Student: The target is a bacterial YfeK family protein, possibly a single domain of it: MLLATLLLAAPVAHAAPSPQAQREIAQLISSLDGSQCRFQRNGSWHDGSDARSHLQRKYDYLLKKNMVDSAEQFIERAASQSSMSGKPYRIQCPGQPEQTAAAWFGARLQALRHRTP

The starting binder is a nanobody: QVQLQESGGGLVQPGSSLRLSCAASGFTFSNYFMHWVRQAPGKGPEWVSSIDQDGSATNYATSVKGRFSISRDNPSKTLYLQMNSLRPEDSAVYYCAADSDDGFPGMIDYLEYRGQGTQVTVSS

This is the structural model for those sequences.
């Protein structure tokens, strides 16, 4: 009996975030939802629910294009600036100065990681 | 009562130029990103071009870059597409679209408003 060795061709891997990165990105996307913070893009202010929907659409697009592997890449490529105009996104929470979304989400990511066992 | 009305399509020979227009009403035009999307028979929608709120940033699909030019006139609430060096593969219904959300160039699944379209046919 001849043992046929099955050579499995490795599938062409596209970029995909790890389960941990997926959890971090989901937490970042939802972090403004239900908050009193406002999210500015292209000169217009949006509430947290609109921000969540916008960032989710951008994340889904990056996933489809194999352009995101980490929460840092998500912040850089989706959450920091308009991909159409190049204008930075901004966040303002009650009692806090307005800041760039890049800085806000960067700090949020560090806070999430400090709670990790 | 949002309306987007495309015009300027037609039957032309390869190498010709056409200028499409889109008249907008029922929303604050200057707050919206504007897009051209085309659909050929038997194919899915294809993104063509986008322009930001004040016209300072434009984006094109690789298949049209260098031949097509998007522009807008906010006082008249009108979007334009100048199409030069037309090819048979440019034949499609061309739709004007609007979205207050910026997204990525080429995201067409999320566009808030879309017109009825104007036919462009390029044949020898």
């Amino acid at each position: 009996m001849l043992l046929a060795t099955l050579l499995l061709a490795a599938p062409v891997a596209h970029a995909a975030p790890s389960p941990q990165a997926q959890r971090e990105i989901a937490q970042l996307i939802s972090s403004l939802d239900g908050s009193q913070c406002r999210f500015q893009r292209n000169g217009s202010w949006h509430d947290g629910s609109d921000a969540r929907s916008h960032l989710q659409r951008k994340y889904d697009y990056l996933l489809k294009k194999n352009m995101v592997d980490s929460a840092e890449q998500f912040i850089e490529r989706a959450a920091s600036q308009s991909s159409m105009s190049g204008k930075p996104y901004r966040i303002q929470c009650p009692g806090q100065p307005e800041q760039t979304a890049a800085a806000w989400f960067g700090a949020r990511l560090q806070a999430l990681r400090h709670r990790t066992p | 009562q949002v309306q987007l009305q495309e015009s300027g399509g037609g039957l032309v020979q390869p190498g010709s130029s056409l200028r499409l227009s889109c008249a907008a009403s029922g929303f604050t035009f200057s707050n919206y990103f504007m897009h051209w999307v085309r659909q050929a028979p038997g194919k899915g929608p294809e993104w063509v071009s986008s322009i930001d709120q004040d016209g300072s940033a434009t984006n094109y699909a690789t298949s049209v870059k260098g031949r097509f030019s998007i522009s807008r006139d906010n006082p008249s609430k009108t979007l334009y597409l100048q199409m030069n060096s037309l090819r048979p593969e440019d034949s499609a219904v061309y739709y004007c679209a609007a979205d207050s959300d910026d997204g990525f160039p080429g995201m067409i699944d999320y566009l808030e408003y879309r017109g009825q379209g104007t036919q462009v046919t390029v044949s020898s």

Where do they meet?

Tutor: At a patch of helices and loops presenting the target's basic R41, R57, K58 and K64, along with Y61 and M84. The nanobody reaches it mainly through CDR3, its third binding loop. Numbering runs sequentially along each chain, not by an antibody scheme. All structures and binding outcomes here are computed, and none are measured.

Student: Binder F33, in CDR1, rests against target N42 and M84. Should I expect F33Y to boost binding?

Tutor: No, expect a decline from the starting design. The edit adds only a hydroxyl, but the mutant cannot be placed reliably, so the cause is unclear.

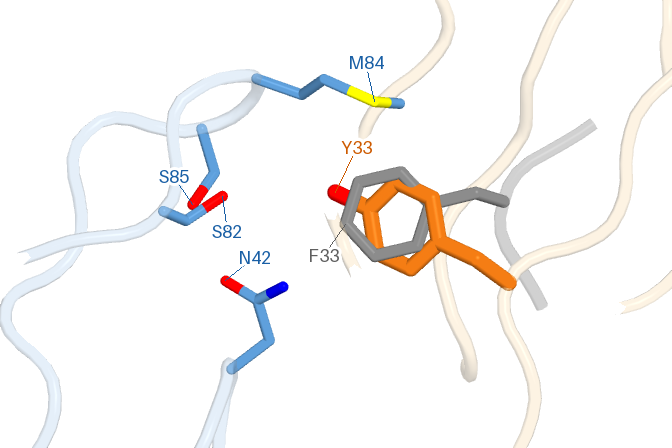
F33Y near target N42 and M84, with the old side chain gray, the new one orange and target residues blue. Each close-up shows one of several predicted models, with close polar atoms joined by dashes; only those that persist from model to model count as bonds in the text.

Student: G106, in CDR3, grazes target Y61. Is F33Y with G106E worth synthesizing for tighter predicted binding?

Tutor: No, it is predicted to bind worse than the start. Its pose is uncertain, and the added glutamate does not rescue the tyrosine here.

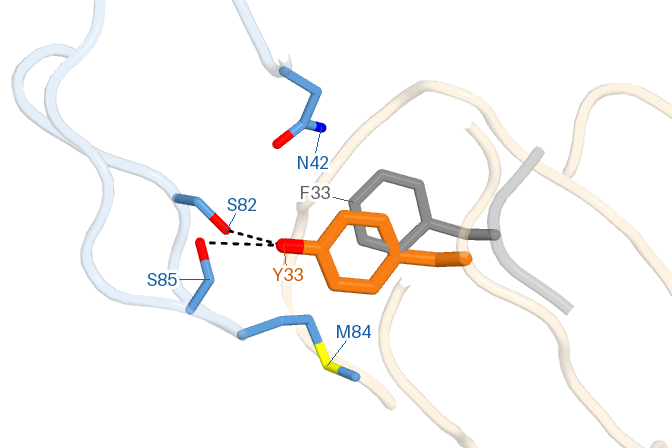
F33Y in the double mutant, beside target N42, S82, M84 and S85.

Student: In CDR3, D102 forms a salt bridge with target R41 and hydrogen bonds with N42, S82 and Y89, while G103 skims target H54, K58, S83 and M84. Is D102K with G103Y expected to hold the target more firmly?

Tutor: No, far less firmly, by prediction. No dependable pose emerges. Reversing a charge beside an arginine could cause repulsion, though the bulky tyrosine may contribute.

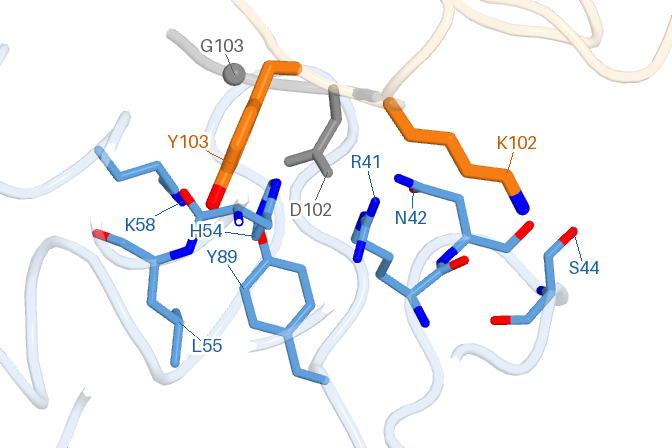
D102K and G103Y laid onto the earlier pose, near target R41, H54 and K58.

Student: In the same loop, D101 pairs with target R41 and R57 and hydrogen-bonds to H54. F104 nestles among target K58, Y61, L62 and S83. Does D101Q with F104V gain or lose predicted affinity?

Tutor: It loses predicted affinity against the start. The geometry is unresolved, but removing a charge and replacing a ring with a smaller side chain could each cost something.

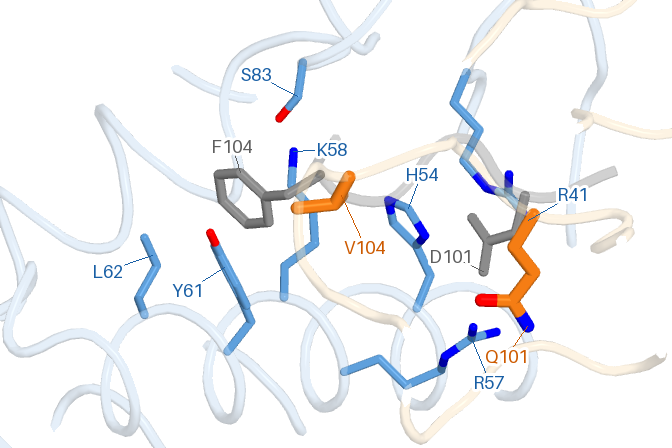
D101Q and F104V with target R41, R57, Y61 and L62.

Student: D52, in CDR2, brushes target S85. Should I expect D52N to boost binding when combined with F104N at that same ring?

Tutor: No, expect a decline. The placement is doubtful, though a small polar amide plausibly suits target Y61 and L62 less well than phenylalanine does. D52N may share the blame.

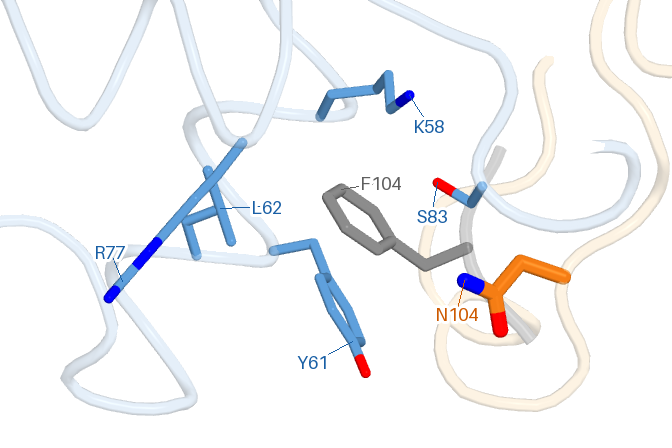
F104N among target K58, Y61, L62, R77 and S83.

Student: Y110, in CDR3, leans on target R57, and G103 makes only glancing contacts. Is G103L with Y110T worth making?

Tutor: Yes, it is predicted to bind better, and this mutant becomes the current lead. L103 lies against target R57, while T110 hydrogen-bonds to that arginine through both side chain and backbone. Arginine offers a hydrocarbon stem and a polar tip, so the pair may suit both, but neither edit can be credited alone.

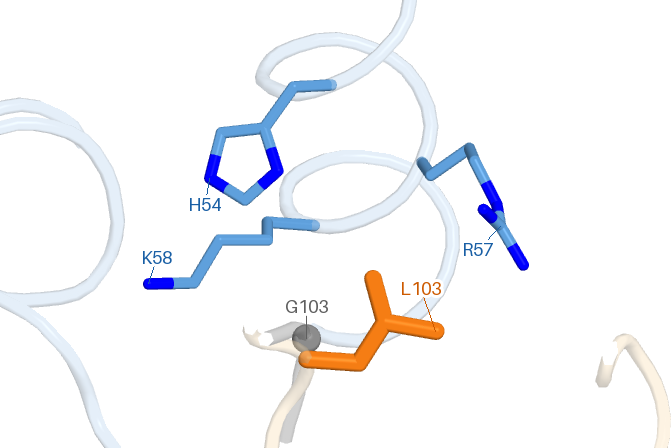
G103L beside target H54, R57 and K58.

Student: CDR3's S100 lightly contacts target R41, and L103 now adjoins target R57. Is S100D with L103R expected to bind more firmly than the current lead?

Tutor: No, it is modelled to bind far less firmly, with no trustworthy pose. An arginine beside target R57 and K58 may be repelled, although S100D could also hurt.

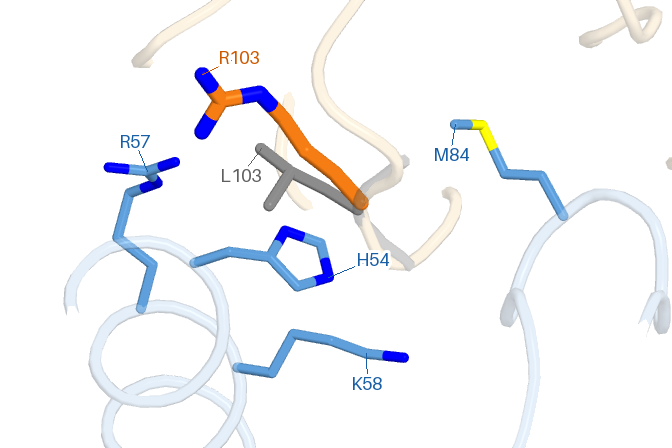
L103R near target H54, R57, K58 and M84.

Student: Q53, in CDR2, grazes target N42 and S44. In the current lead, CDR3's D99 forms a salt bridge with target R57. Does Q53R with D99S gain or lose predicted affinity?

Tutor: Neither gain nor loss is predicted, so the lead stays. R53 hydrogen-bonds to the backbone of target N42, while S99 finds no lasting partner. Neighbouring contacts rearrange, and gains may offset losses.

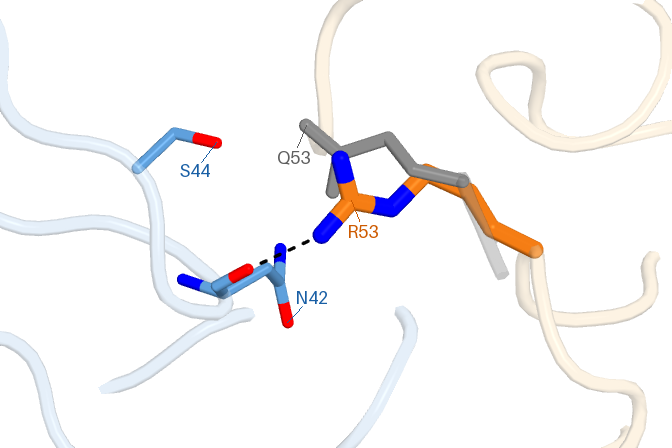
Q53R beside target N42 and S44.

Student: Should I expect a boost from D99K with D102L, replacing the acids paired with target R57 and R41?

Tutor: No, expect a steep decline. The complex is too uncertain to read, but losing two negative charges and adding a positive one probably suits this basic patch poorly.

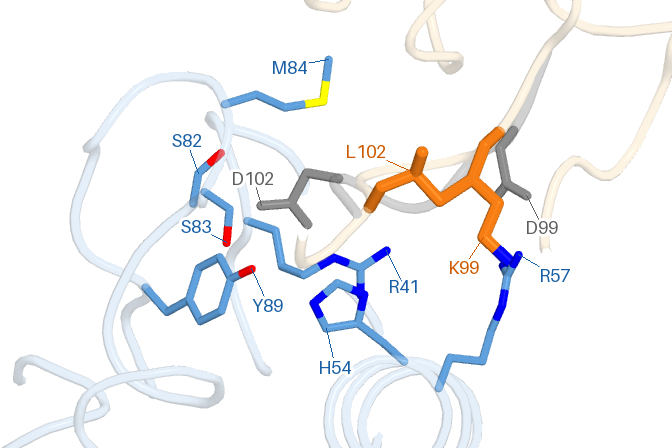
D99K and D102L laid onto the earlier pose, near target R41, R57 and Y89.

Student: Binder L103 rests on target R57, and its neighbour F104 on target K58, Y61, L62 and S83. Is L103H with F104N worth synthesizing?

Tutor: No, it is predicted to bind far worse. Its position on the target is unreliable, so the new contacts are unknown. Both edits trade a hydrophobic side chain for a more polar one, which may undo the packing along this helical stretch of the target.

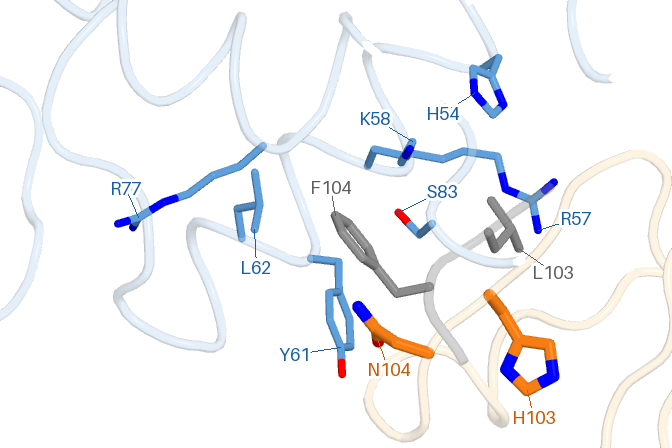
L103H and F104N laid onto the earlier pose, near target R57, K58, Y61 and L62.

Student: Binder D99 pairs with target R57, while D102 in the current lead engages target R41, N42, H54, S82 and Y89. Is D99Y with D102G expected to leave the target bound more firmly?

Tutor: No, less firmly, by prediction. Y99 hydrogen-bonds to target H54 and R57, but G102 merely skims target M84. The pose shifts, and despite some new contacts, binder D101 loses both salt bridges. That disrupted network may explain the decline.

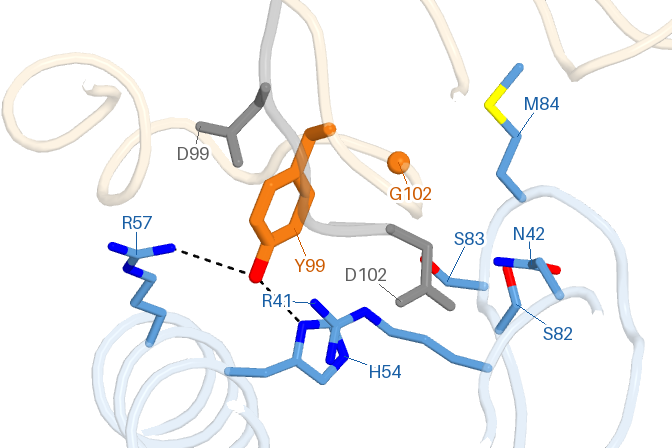
D99Y and D102G near target R41, H54, R57 and M84.

Student: Binder D54, in CDR2, has no lasting contact with the target, unlike D102 with its many polar partners. Does D54E with D102E gain or lose predicted affinity?

Tutor: It loses a great deal of predicted affinity. E54 still finds no partner. E102 makes hydrogen bonds around target H54, S82, S83, M84 and Y89, but no longer engages R41 or N42. Glutamate keeps the charge and adds one carbon, so fit may matter here beyond charge, though an indirect effect of D54E remains possible.

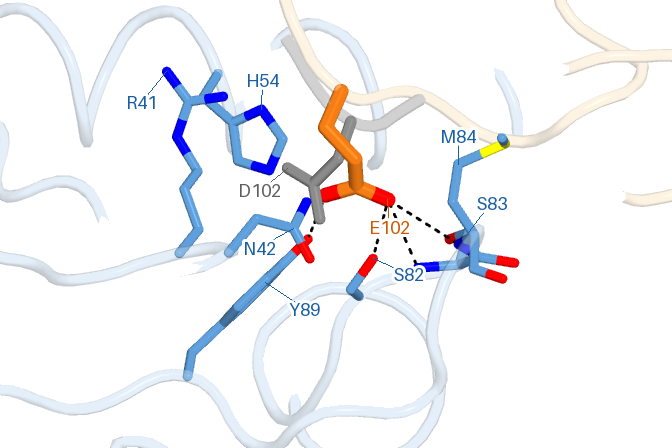
D102E among target R41, N42, H54, S82, M84 and Y89.

Student: Binder F33 still lies against target N42 and M84. Should I expect a boost from F33Y with D102T, which replaces the acid paired with target R41?

Tutor: No, expect a large decline. The mutant cannot be placed with confidence. Threonine may be unable to reproduce the aspartate's polar contacts, but this mutant alone cannot separate the two edits.

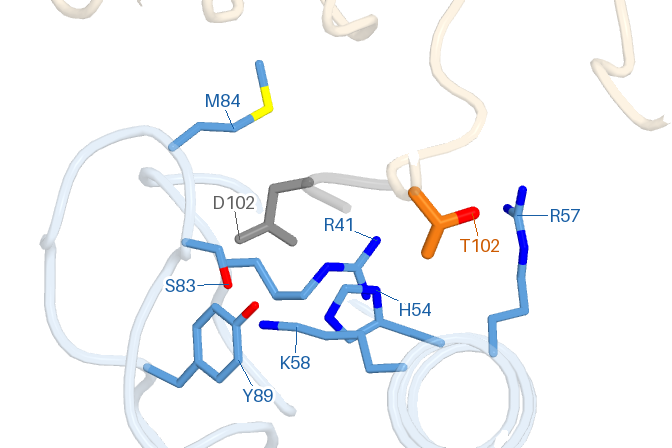
D102T laid onto the earlier pose, near target R41, H54, M84 and Y89.

Student: What about F33Y by itself on the current lead, at that same spot beside target N42 and M84? Is it worth synthesizing?

Tutor: Yes, it is predicted to bind better, and it becomes the current lead. Y33 hydrogen-bonds to target N42 and keeps its packing on M84. Binder D101 gains a hydrogen bond to target H54, while D102 gives up its salt bridge with target R41 and its hydrogen bonds to N42 and H54.

Tyrosine may suit a spot with one polar and one hydrophobic neighbour. Yet the same edit hurts the starting design, so its benefit appears to depend on G103L, Y110T or both. The result also points to D102T as the harmful edit in the previous mutant.

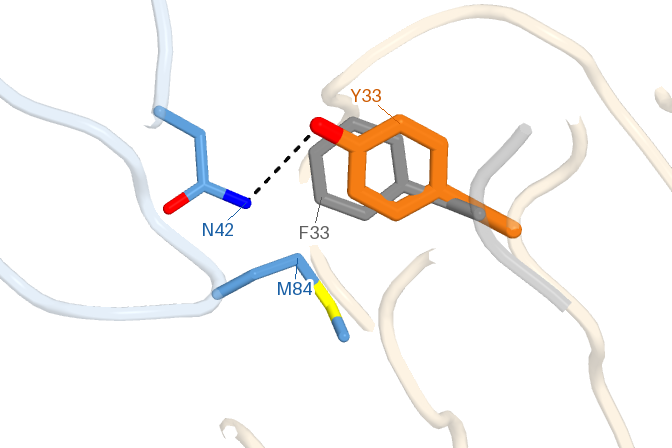
F33Y beside target N42 and M84.

Student: Binder D99 still forms its salt bridge with target R57. Is D99L expected to hold the target more firmly than this new lead does?

Tutor: No, it is modelled to hold it less firmly. L99 only brushes target R57, and binder T110 loses both its hydrogen bonds to that arginine. Giving up those along with the salt bridge may account for the decline.

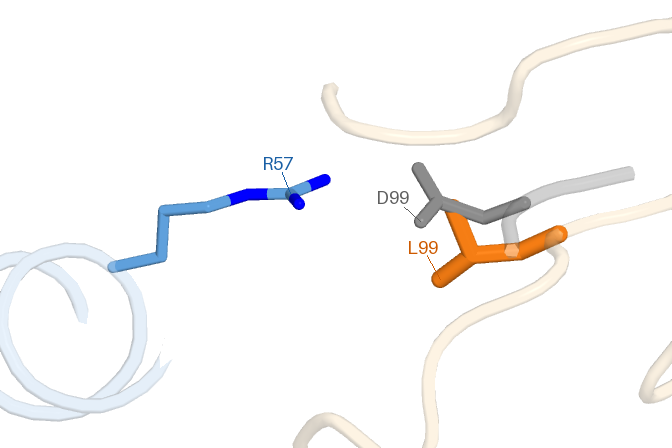
D99L beside target R57.

Student: Binder Q53 lightly touches target N42 and S44, as G106 does target Y61. Does Q53R with G106E gain or lose predicted affinity?

Tutor: It loses predicted affinity. R53 hydrogen-bonds to target S44 and the backbone of N42, while E106 still only grazes target Y61. Elsewhere, binder P105 comes away from target S83, and T110 loses a hydrogen bond to target R57. Those losses may outweigh the new bonds, but which edit causes them is unclear.

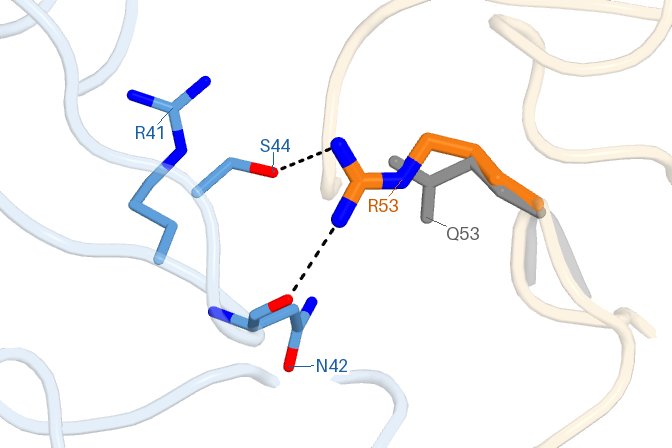
Q53R near target R41, N42 and S44.

Student: With binder D99 paired to target R57 and G106 at the edge of target Y61, should I expect D99I with G106E to boost binding?

Tutor: Yes, a boost is predicted, and this mutant becomes the current lead. The contacts do not explain it. I99 merely skims target R57, and E106 does the same at Y61. Binder D101 stops packing on target H54, M107 leaves target R57, and T110 loses its backbone hydrogen bond there.

Isoleucine branches close to the backbone, and replacing glycine limits flexibility, so the pair might favor a useful loop shape while preserving the net charge. That is conjecture, and neither edit is tested alone.

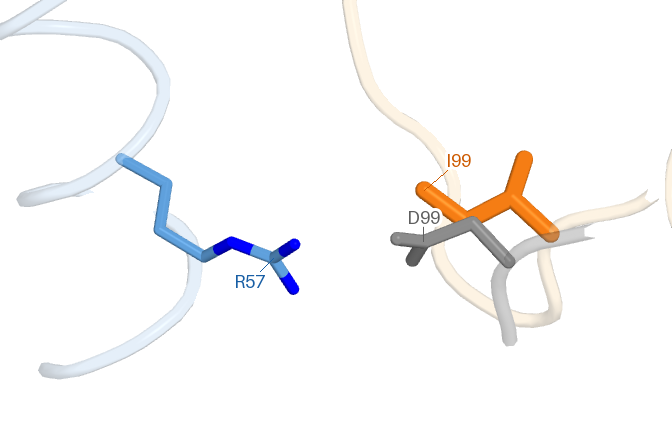
D99I beside target R57.

Student: Binder E106 makes only slight contact with target Y61. Is E106Y worth synthesizing?

Tutor: No, it is predicted to bind far worse, and no reliable pose remains. The ring may crowd the loop, or the negative charge may matter near this basic surface now that D99 is gone. A position with little direct contact can evidently still be sensitive.

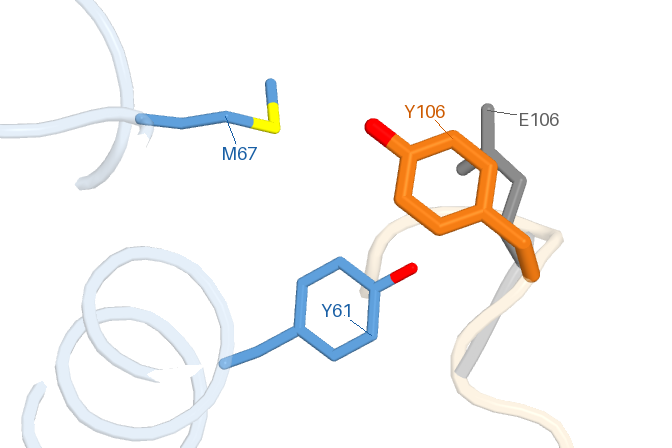
E106Y near target Y61 and M67.

Student: Which design comes out best overall?

Tutor: The one carrying F33Y, D99I, G103L, G106E and Y110T. It is predicted to bind far better than the start, with a confidently modelled interface. Its sequence is: QVQLQESGGGLVQPGSSLRLSCAASGFTFSNYYMHWVRQAPGKGPEWVSSIDQDGSATNYATSVKGRFSISRDNPSKTLYLQMNSLRPEDSAVYYCAAISDDLFPEMIDTLEYRGQGTQVTVSS

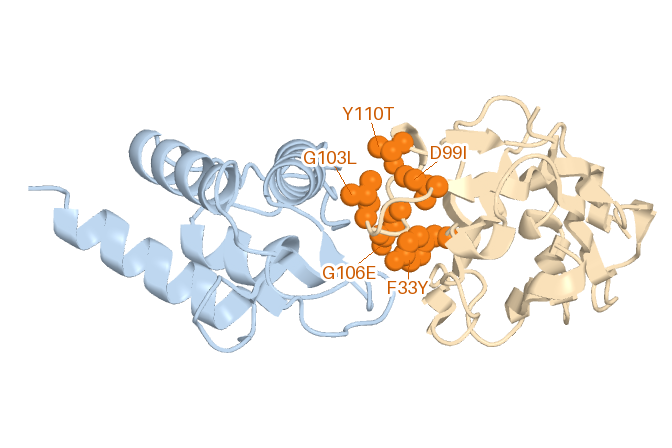
The whole final complex, with the target pale blue, the binder pale orange and the side chains that differ from the start as orange spheres.

Student: So what does this target want from a binder?

Tutor: The predictions favor well-placed acids alongside hydrophobic packing. Binder D101 pairs with target R41 and R57, D109 pairs with target K64, and the short D102 fits against target S82 and Y89. Binder L103 lies on target R57, the F104 ring sits among target K58, Y61, L62 and S83, and P105 and M107 extend that packing to target M84 and Y61.

On the loop side, binder S50, A57 and N59 meet target M84 and S85. Tyrosine at binder position 33 adds a hydrogen bond to target N42, but is favored only once L103 and T110 are present. I99 and E106 are best kept together.

The predictions argue against positive charges in CDR3, small or polar replacements for F104, and tyrosine at 106, though all but the last rest on paired edits. Above all, they favor keeping D102: every mutant that replaces it fares worse, even with glutamate.